Mutations in a minibinder designed against a Hyphomicrobium SRPBCC domain protein

The starting design was a 74-residue minibinder modelled against an SRPBCC domain-containing protein from an unclassified Hyphomicrobium. All structures and binding effects described here were model predictions, and experiments might show otherwise.

Target sequence: MNAPANLVVKRIISGSPEEVFEAWTQPPLMRQWLAPGENEVVEAHTDVRVGGRFQIRSIAPDRTLHTIDGQYRELAAGRRIVMTWSYSGPVELLCRMETLLEIDFVSAPGGRTALTLVQTQIATQDALEAYRDGWPTCFEKLERSFGAMKNS

Starting binder sequence: MIKGENFEITVEGNEIFIKLKDGRPAIYIFDPYDSRSLYESEEEYEEAKKEVEEILRKEMEKSLKEIIEELENQ

In silico complex, binder last:
Amino acid sequence: MNAPANLVVKRIISGSPEEVFEAWTQPPLMRQWLAPGENEVVEAHTDVRVGGRFQIRSIAPDRTLHTIDGQYRELAAGRRIVMTWSYSGPVELLCRMETLLEIDFVSAPGGRTALTLVQTQIATQDALEAYRDGWPTCFEKLERSFGAMKNS
Amino acid sequence: MIKGENFEITVEGNEIFIKLKDGRPAIYIFDPYDSRSLYESEEEYEEAKKEVEEILRKEMEKSLKEIIEELENQ
């Protein structure tokens, strides 16, 4: 990295790199976790190829609609995703801002993944703090989704 | 707080905050997680938790060293 990134989140996830990569790219899995806080994913669509687009739509407890759109820039199955990440919805401070996500999936002991998410092109301090607050809540849901799978 | 000529670094718990003299701020988060539901017993869970926490602690130390080296070489 030639310059400091805007946001870097490092997290251990209790699933293999392949499983965690699928959780980022497969709509039935994305619907389980890829919305912050108490927001719930209601639609997810992906075209998993370089240049393909994806969209995630979620609903907050107040029934407002929140949309993420983006395009895959790099895909290495089970290892890495690079994609654009743009928000539209009632949270105005996140609107009209195309950010870039770079996600690495590396094996960790115990059948786990060391996940690194780097989000750049965040234009304002307020947006940086919003993404800082949101990502950990998403990852809590992701971890719980692996627990639910094992108990079923 | 760690200060250099062109940067300030603050470490609070599991987060590293970087402020550059003429650049954008950056935040590193080493997100702790409790995956209790993946384990049959409290003992298994506590052992796994210790492993994860140690991995994250080492990553945070490594990241902080790398950040300081990068900023001091600019």

The binder's fourth strand paired with a target strand, with I27, I29 and D31 making backbone hydrogen bonds to target N6, V8 and K10. The following loop reached target E143 and G147, and the binder's helix covered target I12. Salt bridges joined binder E15, D31, E51 and E59 to target R132, R11, R112 and K10, respectively. Each variant was made from, and compared with, the best design so far, called the working design. All mutations were in the binder.

Variant 1, carrying P25N, F30I and Y39F, was predicted to destabilize the complex severely. At the start of the pairing strand, N25 exchanged proline's packing on target L128 for a hydrogen bond to target Q125. I30 still lay against target K10, and loop residue 39 still only grazed target R112. Lost nonpolar contact may have mattered, but no single mutation could be blamed.

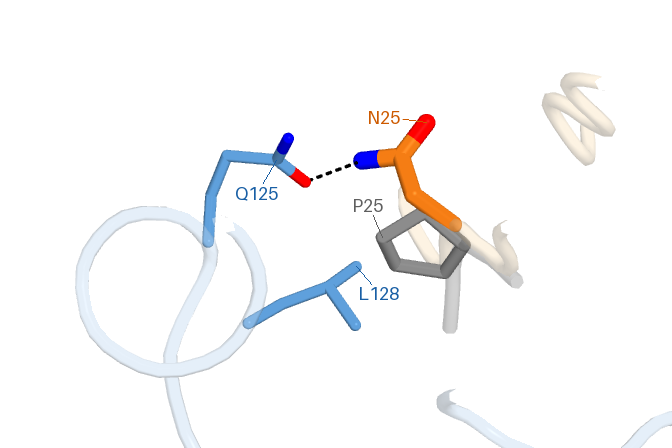
P25N beside target Q125 and L128, with the old side chain gray, the new one orange and target residues blue. Throughout, dashed lines are the polar contacts of just the one model drawn; the text counts only contacts that most of the models share.

Y33D and E59D, in variant 2, were predicted to be neutral and were not kept. In the loop, D33 gave up packing on target E143 and gained a backbone hydrogen bond to target R11, while bringing its negative charge near target E140. These effects may have offset each other. The shorter D59 preserved the helix's salt bridge to target K10.

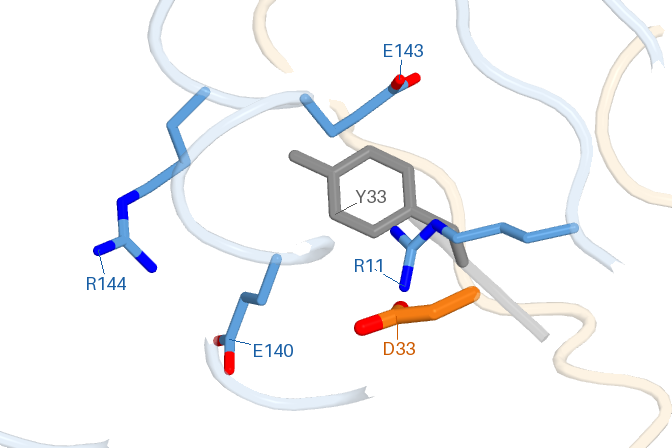
Y33D with target R11, E140, E143 and R144.

Variant 3 combined A26Y and I27L in the pairing strand and left predicted binding about the same. The larger Y26 touched target V8 as well as N6. L27 retained the backbone pairing but lost target L128, and binder F17 came off target R132. The starting sequence remained the working design.

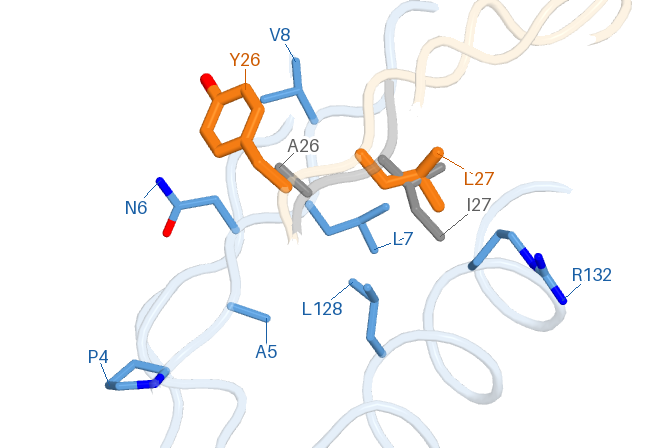
I27L and A26Y with target P4 to V8, L128 and R132.

F30M with E70K, variant 4, was expected to hurt binding badly. Helix residue 70 had no steady target contact in either form. M30 still met target K10, but packing on target N6, R112 and R132 was lost elsewhere. A flexible methionine perhaps supported the strand less well than a flat ring.

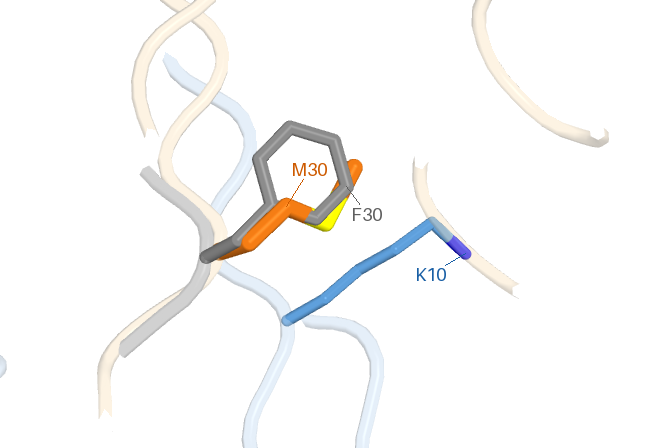
F30M beside target K10.

Variant 5 introduced E15H, A26G and E51M and was predicted to be strongly deleterious. No reliable binding arrangement emerged, so the new contacts could not be read. The mutations removed the acids paired with target R132 and R112, and replaced the alanine against target N6 with glycine, which generally weakens strands.

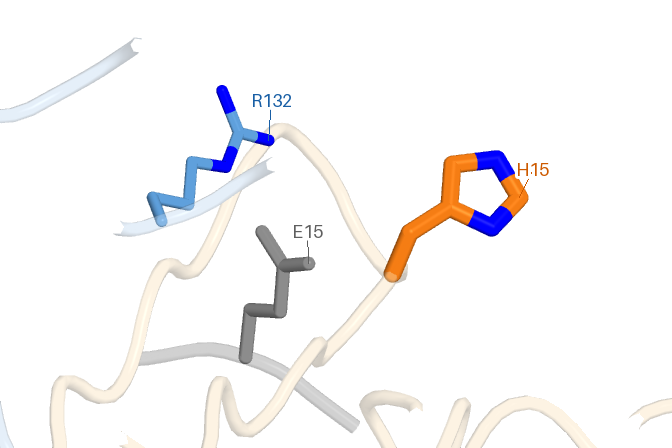
E15H near target R132, with the variant laid onto the earlier design's pose.

In variant 6, F30Q and Y33H were predicted to diminish binding sharply. This binder also could not be placed with confidence. The rings that had rested on target K10 and E143 had given way to smaller, more polar side chains, plausibly at the cost of packing.

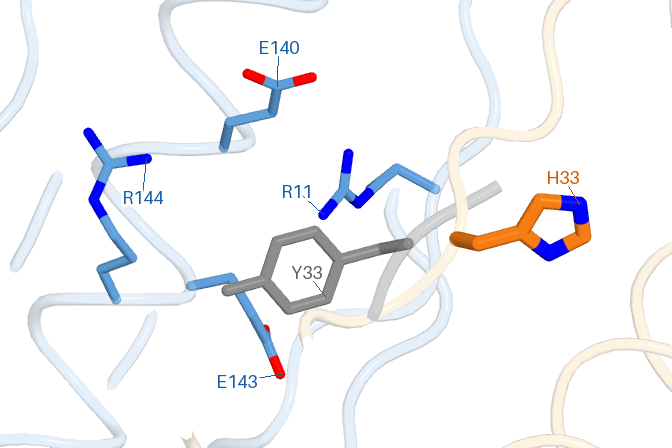
Y33H with target R11, E140, E143 and R144.

Variant 7, with E15K, F17Y and F30Y, was predicted to have little net effect and was set aside. On the third strand, K15 packed against target R132 in place of the salt bridge, suggesting that this charge pair was dispensable, while Y17 only brushed that arginine. Y30 kept an aromatic ring on target K10.

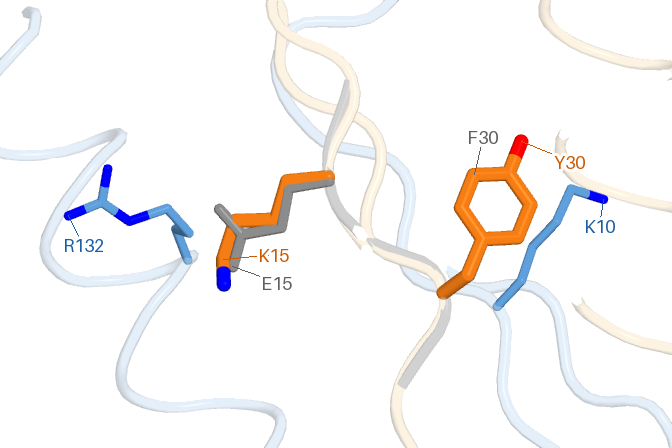
F30Y and E15K with target K10 and R132.

F17L and I27V, in variant 8, were predicted to stabilize the complex. L17 made little contact with target R132, and V27 lost target L128 while keeping its backbone bonds and its packing on target L7 and R132. Binder L38 gained contact with target E143. Valine suits strands, but these contacts did not clearly explain the improvement. This became the working design.

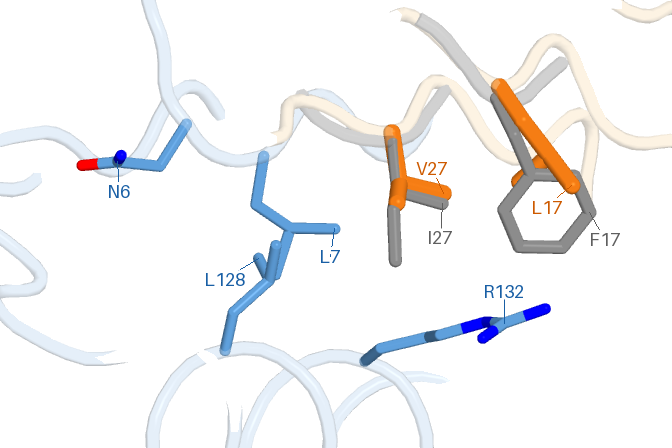
I27V and F17L with target N6, L7, L128 and R132.

Variant 9 paired E15N with R24Y and was predicted to weaken binding greatly. The short N15 lost the salt bridge to target R132 and, unlike the earlier lysine, offered no packing in return. Y24 touched target A3 as well as P4, but binder P25 left target L128 and binder P32 lost its backbone bond to target R11.

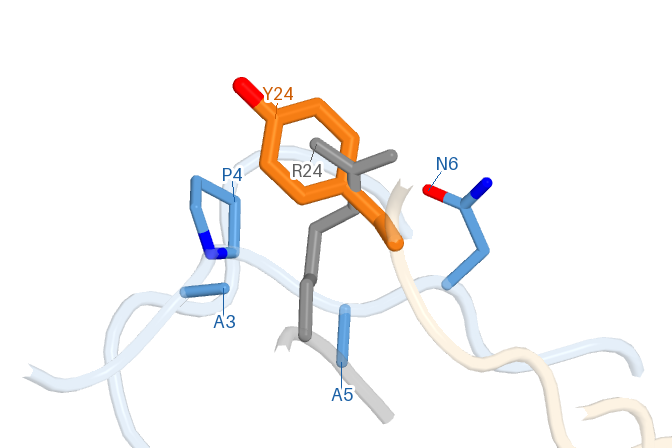
R24Y with target A3, P4, A5 and N6.

A26Y, D34A and S63D together, variant 10, were expected to hurt. Y26 packed on target N6, as alanine had. A34 removed a loop charge near target E140, and helix residue D63 formed a salt bridge with target K10, which serine had hardly reached. Binder Y33 gained packing, but I29, D31 and P32 lost contacts with target L7, P136 and R11, respectively.

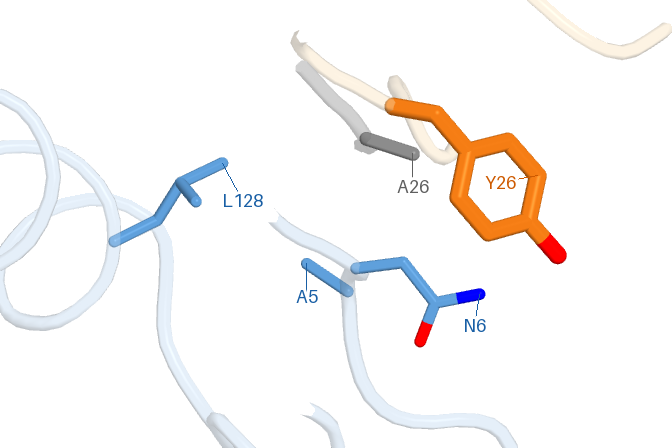
A26Y with target A5, N6 and L128.

Variant 11, A26Y with L38Y, was predicted to diminish binding. Y26 spread over target P4, A5 and N6. In the loop, Y38 lost leucine's contact with target E143, stayed on G147 and reached S14, F146 and K150. The broader contact did not account for the poorer outcome.

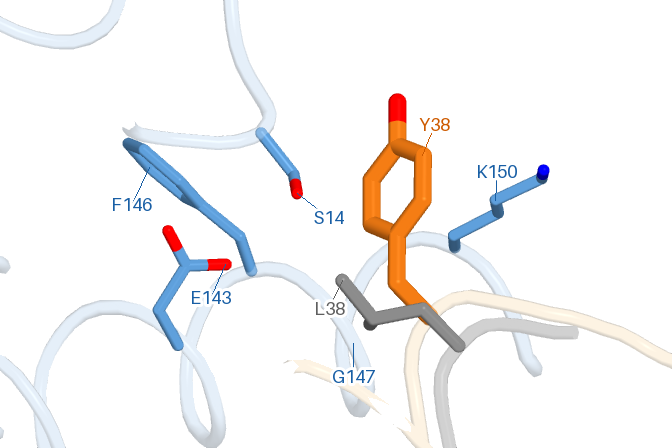
L38Y with target S14, E143, F146, G147 and K150.

Variant 12 carried only A26Y and S63D and was predicted to be highly deleterious. Y26 again lay on target N6, D63 again paired with target K10, and binder P32 lost its bond to target R11. Variant 10 differed only by D34A and suffered less, suggesting that removing the acid near target E140 helped in that background.

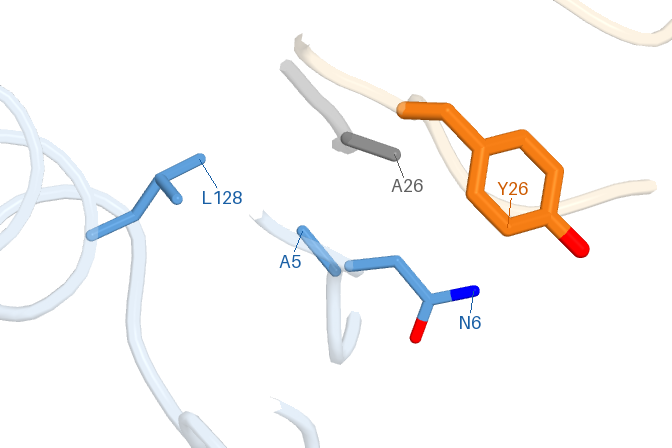
A26Y beside target A5, N6 and L128.

V27L and S35M, in variant 13, were predicted to destabilize the complex. L27 made the same contacts as valine. M35 traded serine's hydrogen bond to target E143 for packing across target E140, E143 and R144, a charged surface that may suit methionine poorly. Binder P25 left target L128 and gained a backbone bond with target N6.

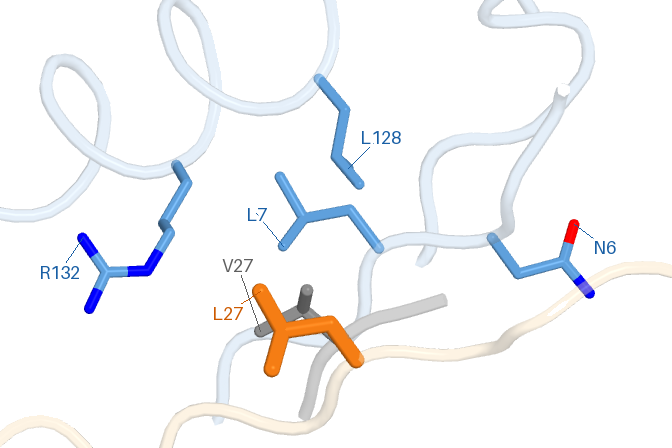
V27L with target N6, L7, L128 and R132.

For variant 14, with Y39E and A48S, a large loss of binding was predicted. Y39 had hydrogen-bonded to target R112 in the working design, whereas E39 lay against target N151. Binder S35 and L38 both lost target E143, suggesting that the tyrosine had helped position the loop. Helix residue 48 remained marginal to the interface.

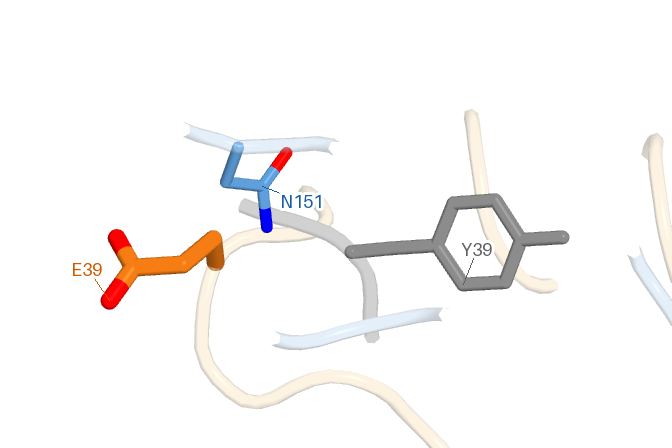
Y39E near target N151, with the old binder laid onto the new pose.

Variant 15 combined P25I, A26Y and V27L and was predicted to boost binding. I25 exchanged proline's packing on target Q125 and L128 for backbone hydrogen bonding with target N6. Y26 packed on that asparagine, and L27 reached target L128. Isoleucine has the backbone NH that proline lacks, so it may have regularized the strand while leucine took over the nonpolar contact. No mutation was isolated, and all three entered the working design.

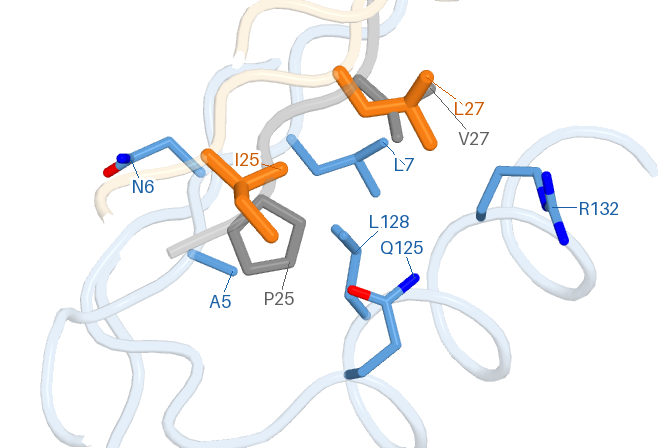
V27L and P25I with target A5, N6, L7, Q125, L128 and R132.

F30S and Y33R, in variant 16, were expected to hurt considerably. The small S30 scarcely reached target K10. R33 replaced a hydrogen bond to target S14 with a backbone bond to target R11 and a salt bridge to target E140. As with the other nonaromatic residues at position 30, losing the ring was a plausible cause.

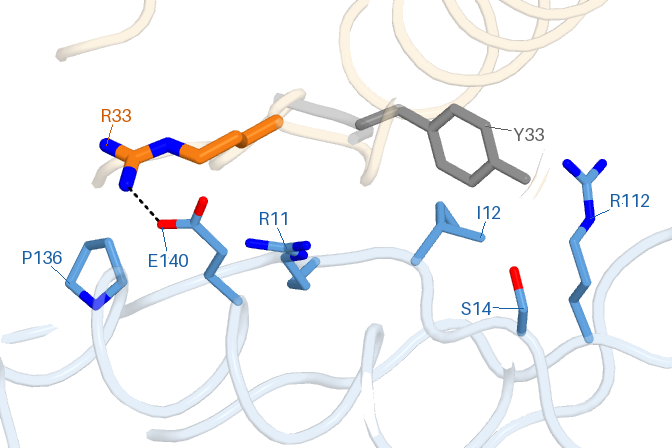
Y33R with target R11, I12, S14, R112, P136 and E140.

Variant 17, carrying D34V and S37D, was predicted to be beneficial and was retained. V34 gave up a salt bridge to target R11 but removed the like charge near target E140, while D37 only skimmed target R144. Binder Y33 left target S14, packed on target R11 and E140, and made a backbone bond to R11. Relief of repulsion may have let the loop settle, consistent with D34A.

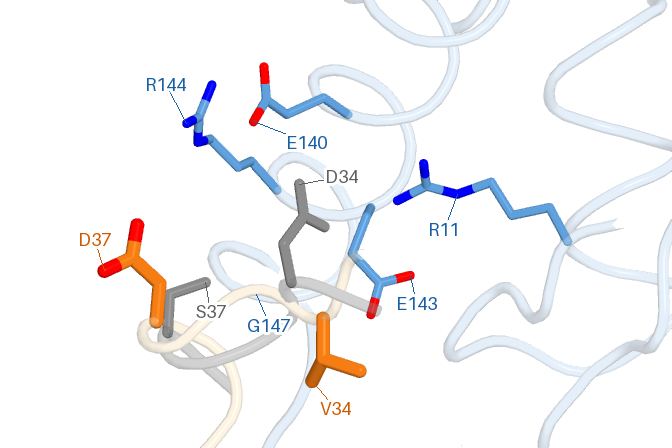
D34V and S37D with target R11, E140, E143, R144 and G147.

This variant was the best overall and was predicted to bind far better than the start, with a confidently modelled interface. It carried F17L, P25I, A26Y, I27L, D34V and S37D.

Final binder sequence: MIKGENFEITVEGNEILIKLKDGRIYLYIFDPYVSRDLYESEEEYEEAKKEVEEILRKEMEKSLKEIIEELENQ

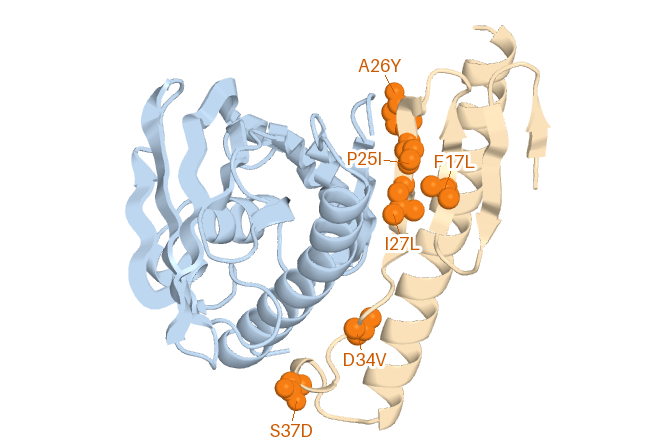
The final complex, with the target pale blue, the binder pale orange and side chains that differ from the start shown as orange spheres.

Overall, the predictions favored a binder strand paired through positions 25, 27, 29 and 31 with target N6, V8 and K10. The preferred side chains were aliphatic at 25, 27 and 29, the latter two covering target L7 and R132, and aromatic at 30, against target K10. In the loop, they favored an uncharged residue at 34 near target E140, and the best design kept Y33 and L38 on target E143 and Y39 bonded to target R112. It also kept nonpolar V52, I55 and L56 over target I12, and acids at 31, 51 and 59 facing target R11, R112 and K10, though most of these were never varied.

The predictions disfavored variants that lost the ring at 30, replaced Y39, put a shorter side chain at 15 or added an acid at 63. Because mutations always came in groups, these preferences remained inferences. Extra salt bridges or broader contact alone did not reliably improve predicted binding.